An isoleucine on a target helix sat at the center of this site, with several binder side chains gathered around it and an exposed strand edge nearby. The target was a bacterial UspA domain-containing protein, and its partner was a 77-residue minibinder.

Target sequence: MKRLLTATDFSAPSRHAVDRAYRLAAEREWPLHLVHAIAPGMFDELQSMLGGDTPSLNDAAITDARTRMAALNGDPKHARGVVADCEVLQGKPIDSIARHADEIDAGLLVLGARGEGFLRQLTLGSTASRLLRKTRHPMLVVKQAPHESYRRALVTIDFSPASVAALHLVRQVAPDAALILLHAVEIPFEGKMQYANVDPGIIQQYRIQAQLEGMRKLRDLARREALPDADTQLLALHGDAPRLILEQEQEQDCDLIVVGKRGVNMLEELLLGSTTKHVLMESQGDVLVSSDH

Starting binder sequence: MIDISVLLGKITEEETPEGKFKIIEIQGKKIKLPPDSDLPPKYFKLGDKVYQLIKVDDNTYDVIVYENEDLFKKVLK

Predicted complex (target, then binder):
């Protein structure tokens, strides 16, 4: 049983994430926590300008936020019988959401690609990437309105513990989705061979052998993890990992991309790998980012 | 852009009123294999592409897909 944590800024993009979170909570019978963050001092200047008899604007904002979140529980089209535990967080949004995730021991954060209001050009990588670096919890980044359960998940595999954890996570989050395991194959010394004008046929043979080795590892992983034969596809492709992932998202019609988070070290805030950053910024489908463990 | 791929292929038999035939499933696509073979062929063409089958298990193959026949000829010695 996982506790879901979703956050809203009451924008349409954040509503997609909230609706996905309600759907997941209903499908999995997982508890749902819904939060809205209000920065400290947000109303101080206006409060001062309006004079001493003005009721607290901060208290009014808290009350309004609770009312709007409670209305989401009452929406029969989207709540699906789920009653979220609603909380207004007072603090900087990213910090307060990360801290609250730790407090409730969240199993999955479900967040929108971006907020509305001031700028659409604030990238997904700005908000979600900062939160991913602040929290140890896995995250589902929602980009599209959730019309249905996930059908096809593209799982990126580099055979690290993080990519294996990503595979375990997707089976919990989207147990009925077909799986496509993608390994981006690297070829040692390829640049040196090209520079030395090695016969292109020999270079291609090296590429094929590296891809066959990648496929063997994928088969071994699928066997160890007891993945269902009928609904699992394996791809060992040569190329740049972000490019391959985005191409296969479209070619395989995937509605979920699953990537591992890459931490630098146990002693630092988590860093995102370059592949994860590219996917978060450029995918059409939703992105599930696993924890390191 | 991707000119050579390695994919997993799985062979099944299908029975029709007209007889049995073998199908290889690659990336969810079912491809009818050429007739008159007790074993899957080592190679076959479909459209512009060439498929090379390397047996892994009884019904499981690694499939090398060449986007055109010229690529296949360059690799084939």
């Amino acid at each position: 049983m996982k506790r879901l944590l979703t956050a809203t800024d009451f924008s349409a993009p954040s509503r997609h994430a909230v609706d996905r979170a309600y759907r997941l909570a209903a499908e999995r019978e997982w508890p749902l926590h819904l939060v809205h963050a209000i920065a400290p001092g947000m109303f101080d200047e206006l409060q001062s300008m309006l004079g001493g008899d003005t009721p607290s604007l901060n208290d009014a904002a808290i009350t309004d936020a609770r009312t709007r979140m409670a209305a989401l529980n009452g929406d029969p089209k989207h709540a699906r019988g789920v009653v979220a535990d609603c909380e207004v967080l007072q603090g900087k949004p990213i910090d307060s959401i990360a801290r609250h995730a730790d407090e409730i021991d969240a199993g999955l954060l479900v967040l929108g690609a971006r907020g509305e209001g001031f700028l659409r050009q604030l990238t997904l990588g700005s908000t979600a990437s900062r939160l991913l670096r602040k929290t140890r919890h896995p995250m589902l980044v929602v980009k599209q309105a959730p019309h249905e359960s996930y059908r096809r998940a593209l799982v990126t595999i580099d055979f690290s513990p993080a990519s294996v954890a990503a595979l375990h996570l997707v089976r919990q989050v989207a147990p009925d989705a077909a799986l496509i395991l993608l390994h981006a194959v690297e070829i040692p010394f390829e640049g040196k061979m090209q520079y030395a004008n090695v016969d292109p046929g020999i270079i291609q043979q090296y590429r094929i052998q590296a891809q066959l080795e990648g496929m063997r590892k994928l088969r071994d992983l699928a066997r160890r993890e007891a993945l269902p034969d009928a609904d699992t596809q394996l791809l060992a492709l040569h190329g740049d990992a972000p490019r391959l992932i985005l191409e296969q998202e479209q070619e395989q019609d995937c509605d979920l991309i699953v990537v591992g988070k890459r931490g630098v070290n146990m002693l630092e805030e988590l860093l995102l790998g370059s592949t994860t950053k590219h996917v978060l910024m450029e995918s059409q489908g939703d992105v599930l980012v696993s924890s390191d463990h | 852009m991707i000119d050579i791929s390695v994919l997993l292929g799985k062979i099944t038999e299908e029975e029709t009123p007209e007889g049995k035939f073998k199908i290889i499933e690659i990336q969810g696509k079912k491809i009818k294999l050429p007739p008159d073979s007790d074993l899957p062929p080592k190679y076959f063409k479909l459209g512009d592409k060439v498929y090379q089958l390397i047996k892994v298990d009884d019904n499981t193959y690694d499939v090398i897909v060449y986007e055109n026949e010229d690529l296949f000829k360059k690799v084939l010695k």

That isoleucine, target I208, was surrounded by binder I4, I64, Y66 and V75. The binder's first strand ran along the target's strand edge, with the backbone of V6 hydrogen-bonded to that of target A236. Every structure and effect on binding here was computed from a model's assessment of the interface, not measured. Each step applied one or more swaps to the template, the best binder so far.

The first step swapped D to K at position 3 and K to L at position 74. For this variant, predicted affinity rose relative to the template. In a loop, D3 had engaged target Q204 and R207, whereas K3 formed a salt bridge with target E247. On the binder's helix, K74 had only grazed target G201, while L74 settled against P200 and G201, a surface that plausibly suited a nonpolar side chain. Either swap could have been responsible, and both entered the template.

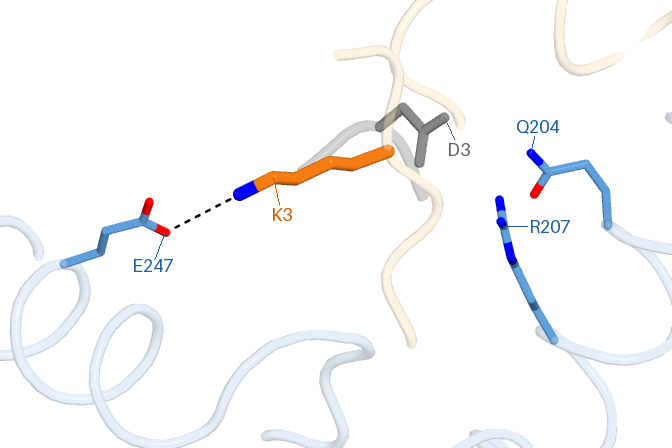
D to K at position 3, with the old side chain in gray, the new one in orange, and target Q204, R207 and E247 in blue. These views use one predicted model apiece and draw its polar contacts as dashes; a bond that most other predictions lack is treated as absent in the text.

Applied to the template, L to T at position 8 and L to A at position 74 disfavored predicted binding. On the first strand, L8 had rested against target M215, R219 and L234, but T8 only brushed M215 and L234. A74 lost target P200 and scarcely reached G201. Both swaps removed nonpolar surface, a possible cause of the decline, and neither was kept.

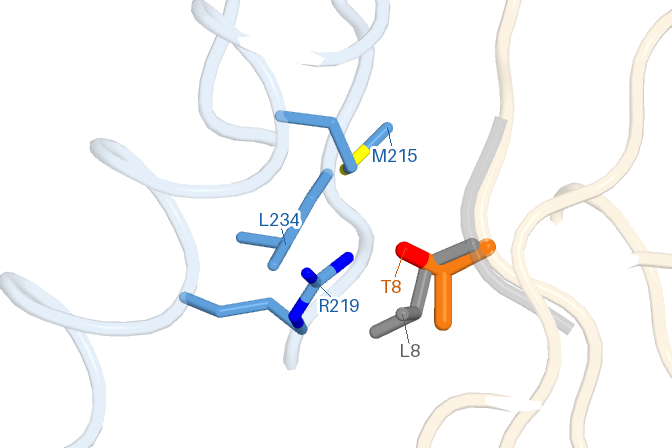
L to T at position 8, beside target M215, R219 and L234.

With Y to M at position 66, computed affinity diminished versus the template. Y66, on the sixth strand, had lain against target I208, and the variant could not be placed reliably. A flexible methionine may have been a poor substitute for a broad, rigid ring, and the tyrosine stayed.

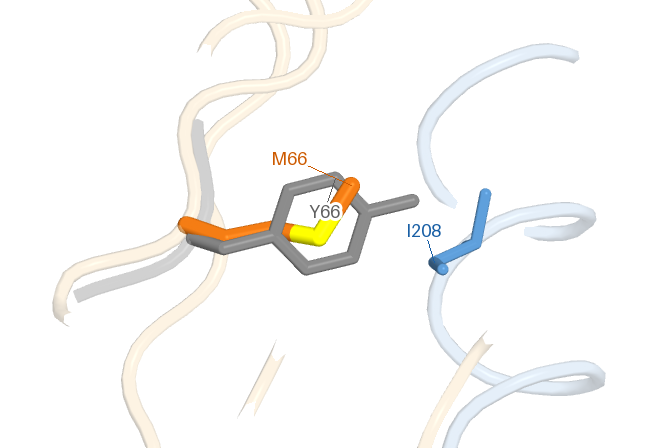
Y to M at position 66, beside target I208.

The next step combined I to L at position 4 with L to N at position 7, both on the first strand. Modelled binding trailed that of the template by a wide margin. I4 had contacted target Q204 and I208, and L7 had covered target L235. The variant had no dependable pose, so the altered branching and the added polarity could not be weighed separately. Both swaps were dropped.

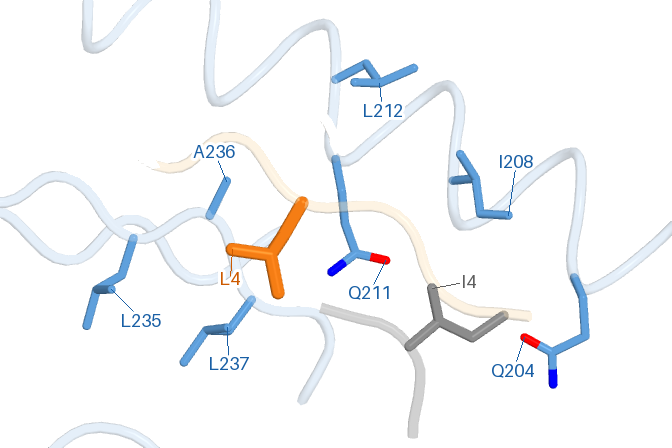
I to L at position 4, with the variant overlaid on the template's pose near target Q204, I208, Q211 and L237.

For L to M at position 71, the prediction was poorer binding. From the binder's helix, L71 had leaned on target Q204, whereas M71 made no lasting contact. The backbone hydrogen bond between binder L8 and target L234 also disappeared. The less flexible leucine may have seated the binder more steadily, and it remained.

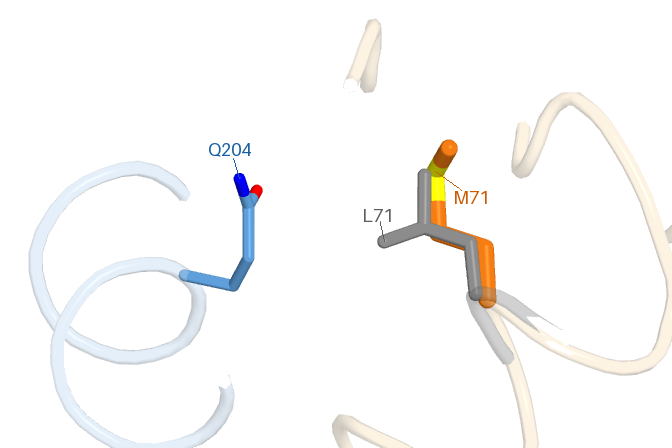
L to M at position 71, beside target Q204.

Given G to A at position 28, I to P at position 64 and L to Y at position 74, the binder was expected to bind far less readily. The backbone of loop residue G28 had bonded to target Q233, I64 had touched target I208, and L74 had covered target P200 and G201. No trustworthy pose emerged. Proline lacks a backbone NH and could have disrupted the sixth strand, but no swap was isolated, and all were discarded.

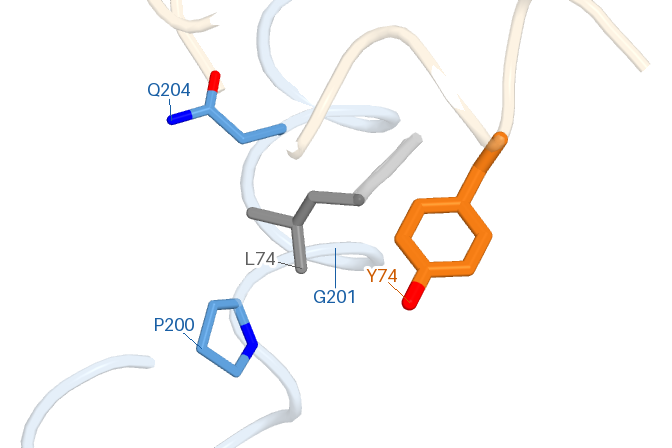
L to Y at position 74, with the variant overlaid on the template's pose near target P200, G201 and Q204.

For the variant with L to N at position 8, predicted affinity rose above the template's. N8 gave up leucine's contact with target R219 but still touched M215 and L234, and now Q233 too. It preserved the backbone pairing with target L234 and added a side-chain hydrogen bond to that residue's backbone. A short amide apparently suited the exposed strand edge, and N8 joined the template.

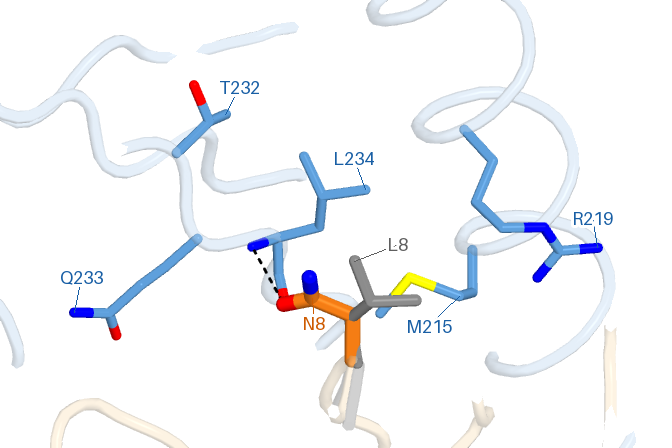
L to N at position 8, beside target M215, R219, Q233 and L234.

Applied to that template, L to K at position 76 was about neutral for modelled binding. Neither side chain at this helix position held a persistent contact with the target, which probably explained why the added charge mattered so little. The template kept L76.

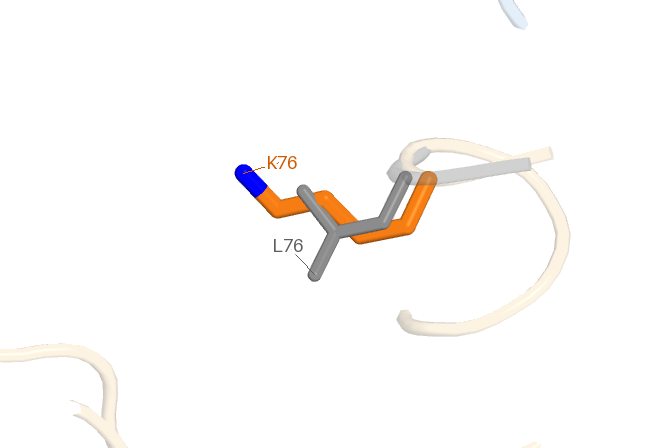
L to K at position 76, with no target residue near enough to be drawn.

After V to F at position 6, computed affinity was greatly diminished. V6 had nestled among target Q211, L212 and M215 while its backbone paired with target A236. The variant's placement was uncertain, but a phenyl ring was plausibly too large for the space between the target's helix and strand. V6 was retained.

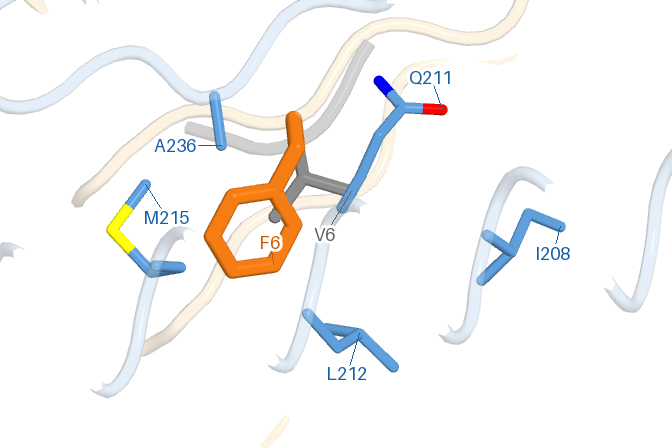
V to F at position 6, with the variant overlaid on the template's pose near target Q211, L212, M215 and A236.

With I to Y at position 4, predicted binding lagged far behind the template's. I4 had fitted against target Q204 and I208, with its backbone hydrogen-bonded to target Q211, and the tyrosine variant found no convincing pose. Together with the earlier step containing leucine here, this suggested a preference for isoleucine's shape, although only tyrosine was tested alone. I4 stayed.

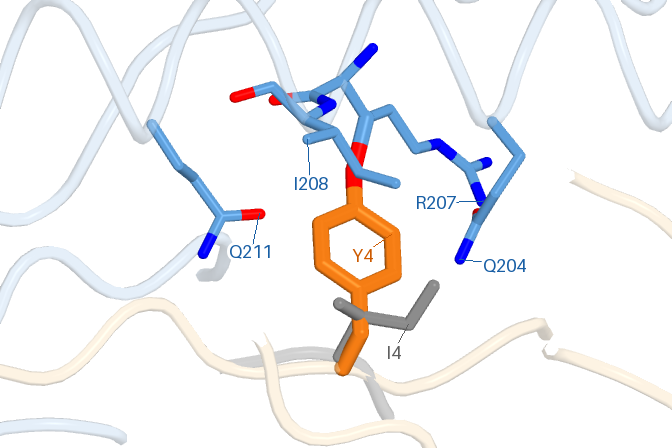
I to Y at position 4, beside target Q204, R207, I208 and Q211.

Another step joined M to G at position 1, L to A at position 7 and D to E at position 57. The computed result was improved binding. On the fifth strand, D57 had hardly reached target R223, whereas the longer E57 formed a salt bridge with it. A7 kept only a light touch on target L235 and its neighbors, and position 1 had no steady contact before or after.

Elsewhere, binder K10 gained a salt bridge with target D229, binder G28 bonded to target Q233, and target M215 traded contact with binder N8 for D62. Glutamate's reach was an appealing explanation but was not tested alone. All three swaps were carried forward.

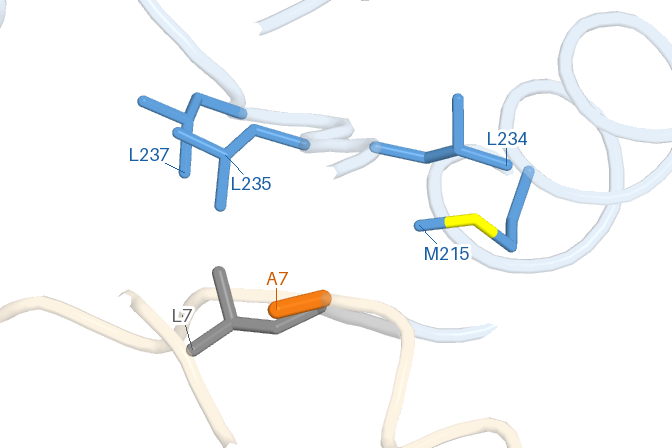
L to A at position 7, beside target M215, L234, L235 and L237.

Carrying Q to L at position 27, the binder was predicted to bind more readily than the template. Like Q27, L27 lay against target L235 from its loop, but it also reached target Q252 and made a backbone hydrogen bond to target Q233. A nonpolar partner probably suited L235 better. The swap was kept, although binder V6 lost contact with target L212.

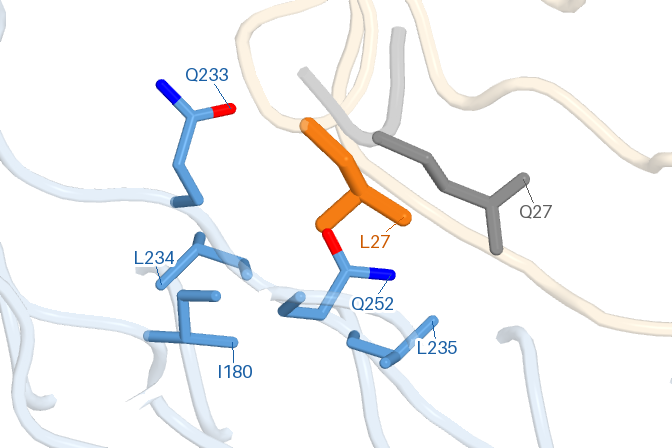
Q to L at position 27, beside target I180, Q233, L235 and Q252.

For S to A at position 5 with P to K at position 40, expected affinity stayed roughly level. On the first strand, serine and alanine alike only skimmed target Q211, L235, A236 and L237, and loop position 40 had no stable contact either way. Binder V6 regained target L212 without evident benefit, and the template was unchanged.

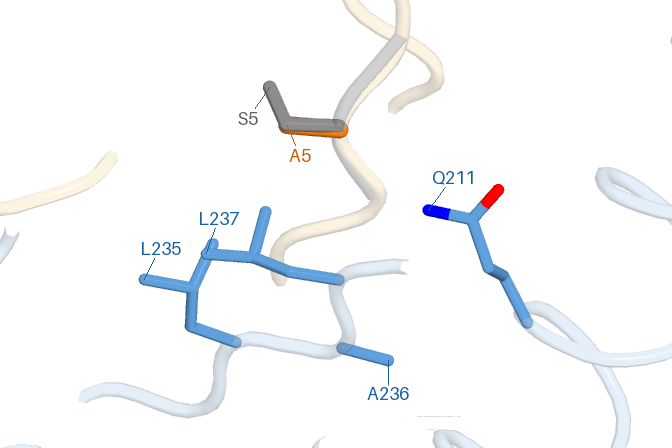
S to A at position 5, beside target Q211, L235, A236 and L237.

Applied together, L to T at position 27, D to L at position 62 and V to I at position 75 strongly disfavored modelled binding. L27 had covered target L235, D62 on the sixth strand had formed a salt bridge with target R219, and V75 on the helix had met target Q205 and I208. Lost nonpolar surface, lost charge or added bulk could each have mattered, but no reliable pose was available to distinguish them. None was adopted.

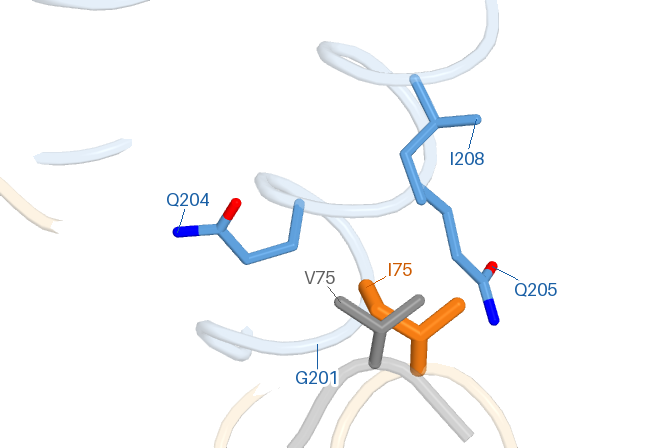
V to I at position 75, beside target G201, Q204, Q205 and I208.

With N to K at position 8, predicted binding fell far short of the template's. N8 had hydrogen-bonded to the backbone of target L234, whereas K8 held no consistent contact. The pose shifted, and binder I64 lost target I208. A long, charged side chain seemingly could not replace the short amide at the strand edge, so N8 remained.

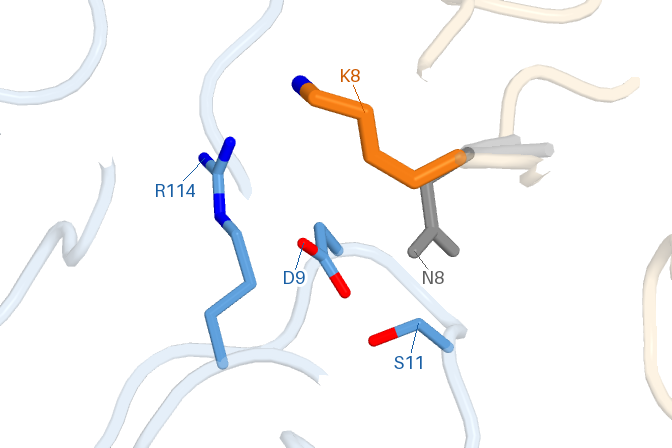
N to K at position 8, with the template overlaid on the variant's pose near target D9, S11 and R114.

The best design overall was the template established by Q to L at position 27. It differed from the start at G1, K3, A7, N8, L27, E57 and L74, and its predicted binding was far better.

Final binder sequence: GIKISVANGKITEEETPEGKFKIIEILGKKIKLPPDSDLPPKYFKLGDKVYQLIKVEDNTYDVIVYENEDLFKLVLK

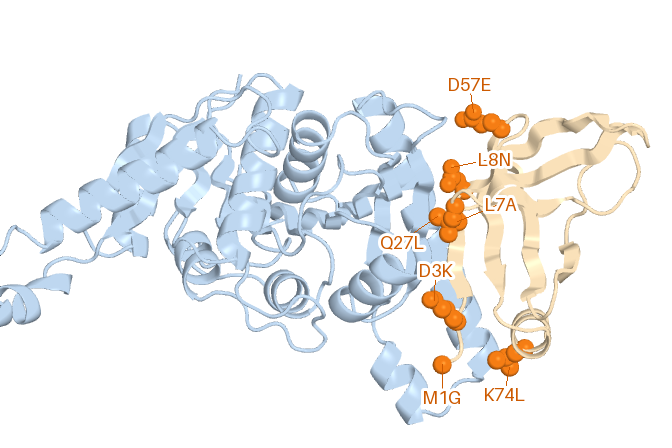
The final complex, with the target in pale blue, the binder in pale orange, and side chains that differ from the start as orange spheres.

The predictions favored a binder that paired a strand with target L234 and A236 while covering the helix around target I208. On that binder strand, they preferred isoleucine at position 4, a compact valine at 6 and a hydrogen-bonding asparagine at 8. Along the target helix, they supported an aromatic ring at binder position 66 and leucine at 71, accompanied by nonpolar I54, I64 and V75. Leucine at binder position 27 suited target L235.

With less certainty, because the swaps came in groups, they favored leucine at binder position 74 against target P200 and G201, and acidic side chains at 57 and 62 facing target R223 and R219. They argued against aromatic bulk at binder positions 4 and 6, lysine at 8, methionine at 66 or 71, and possibly proline at 64.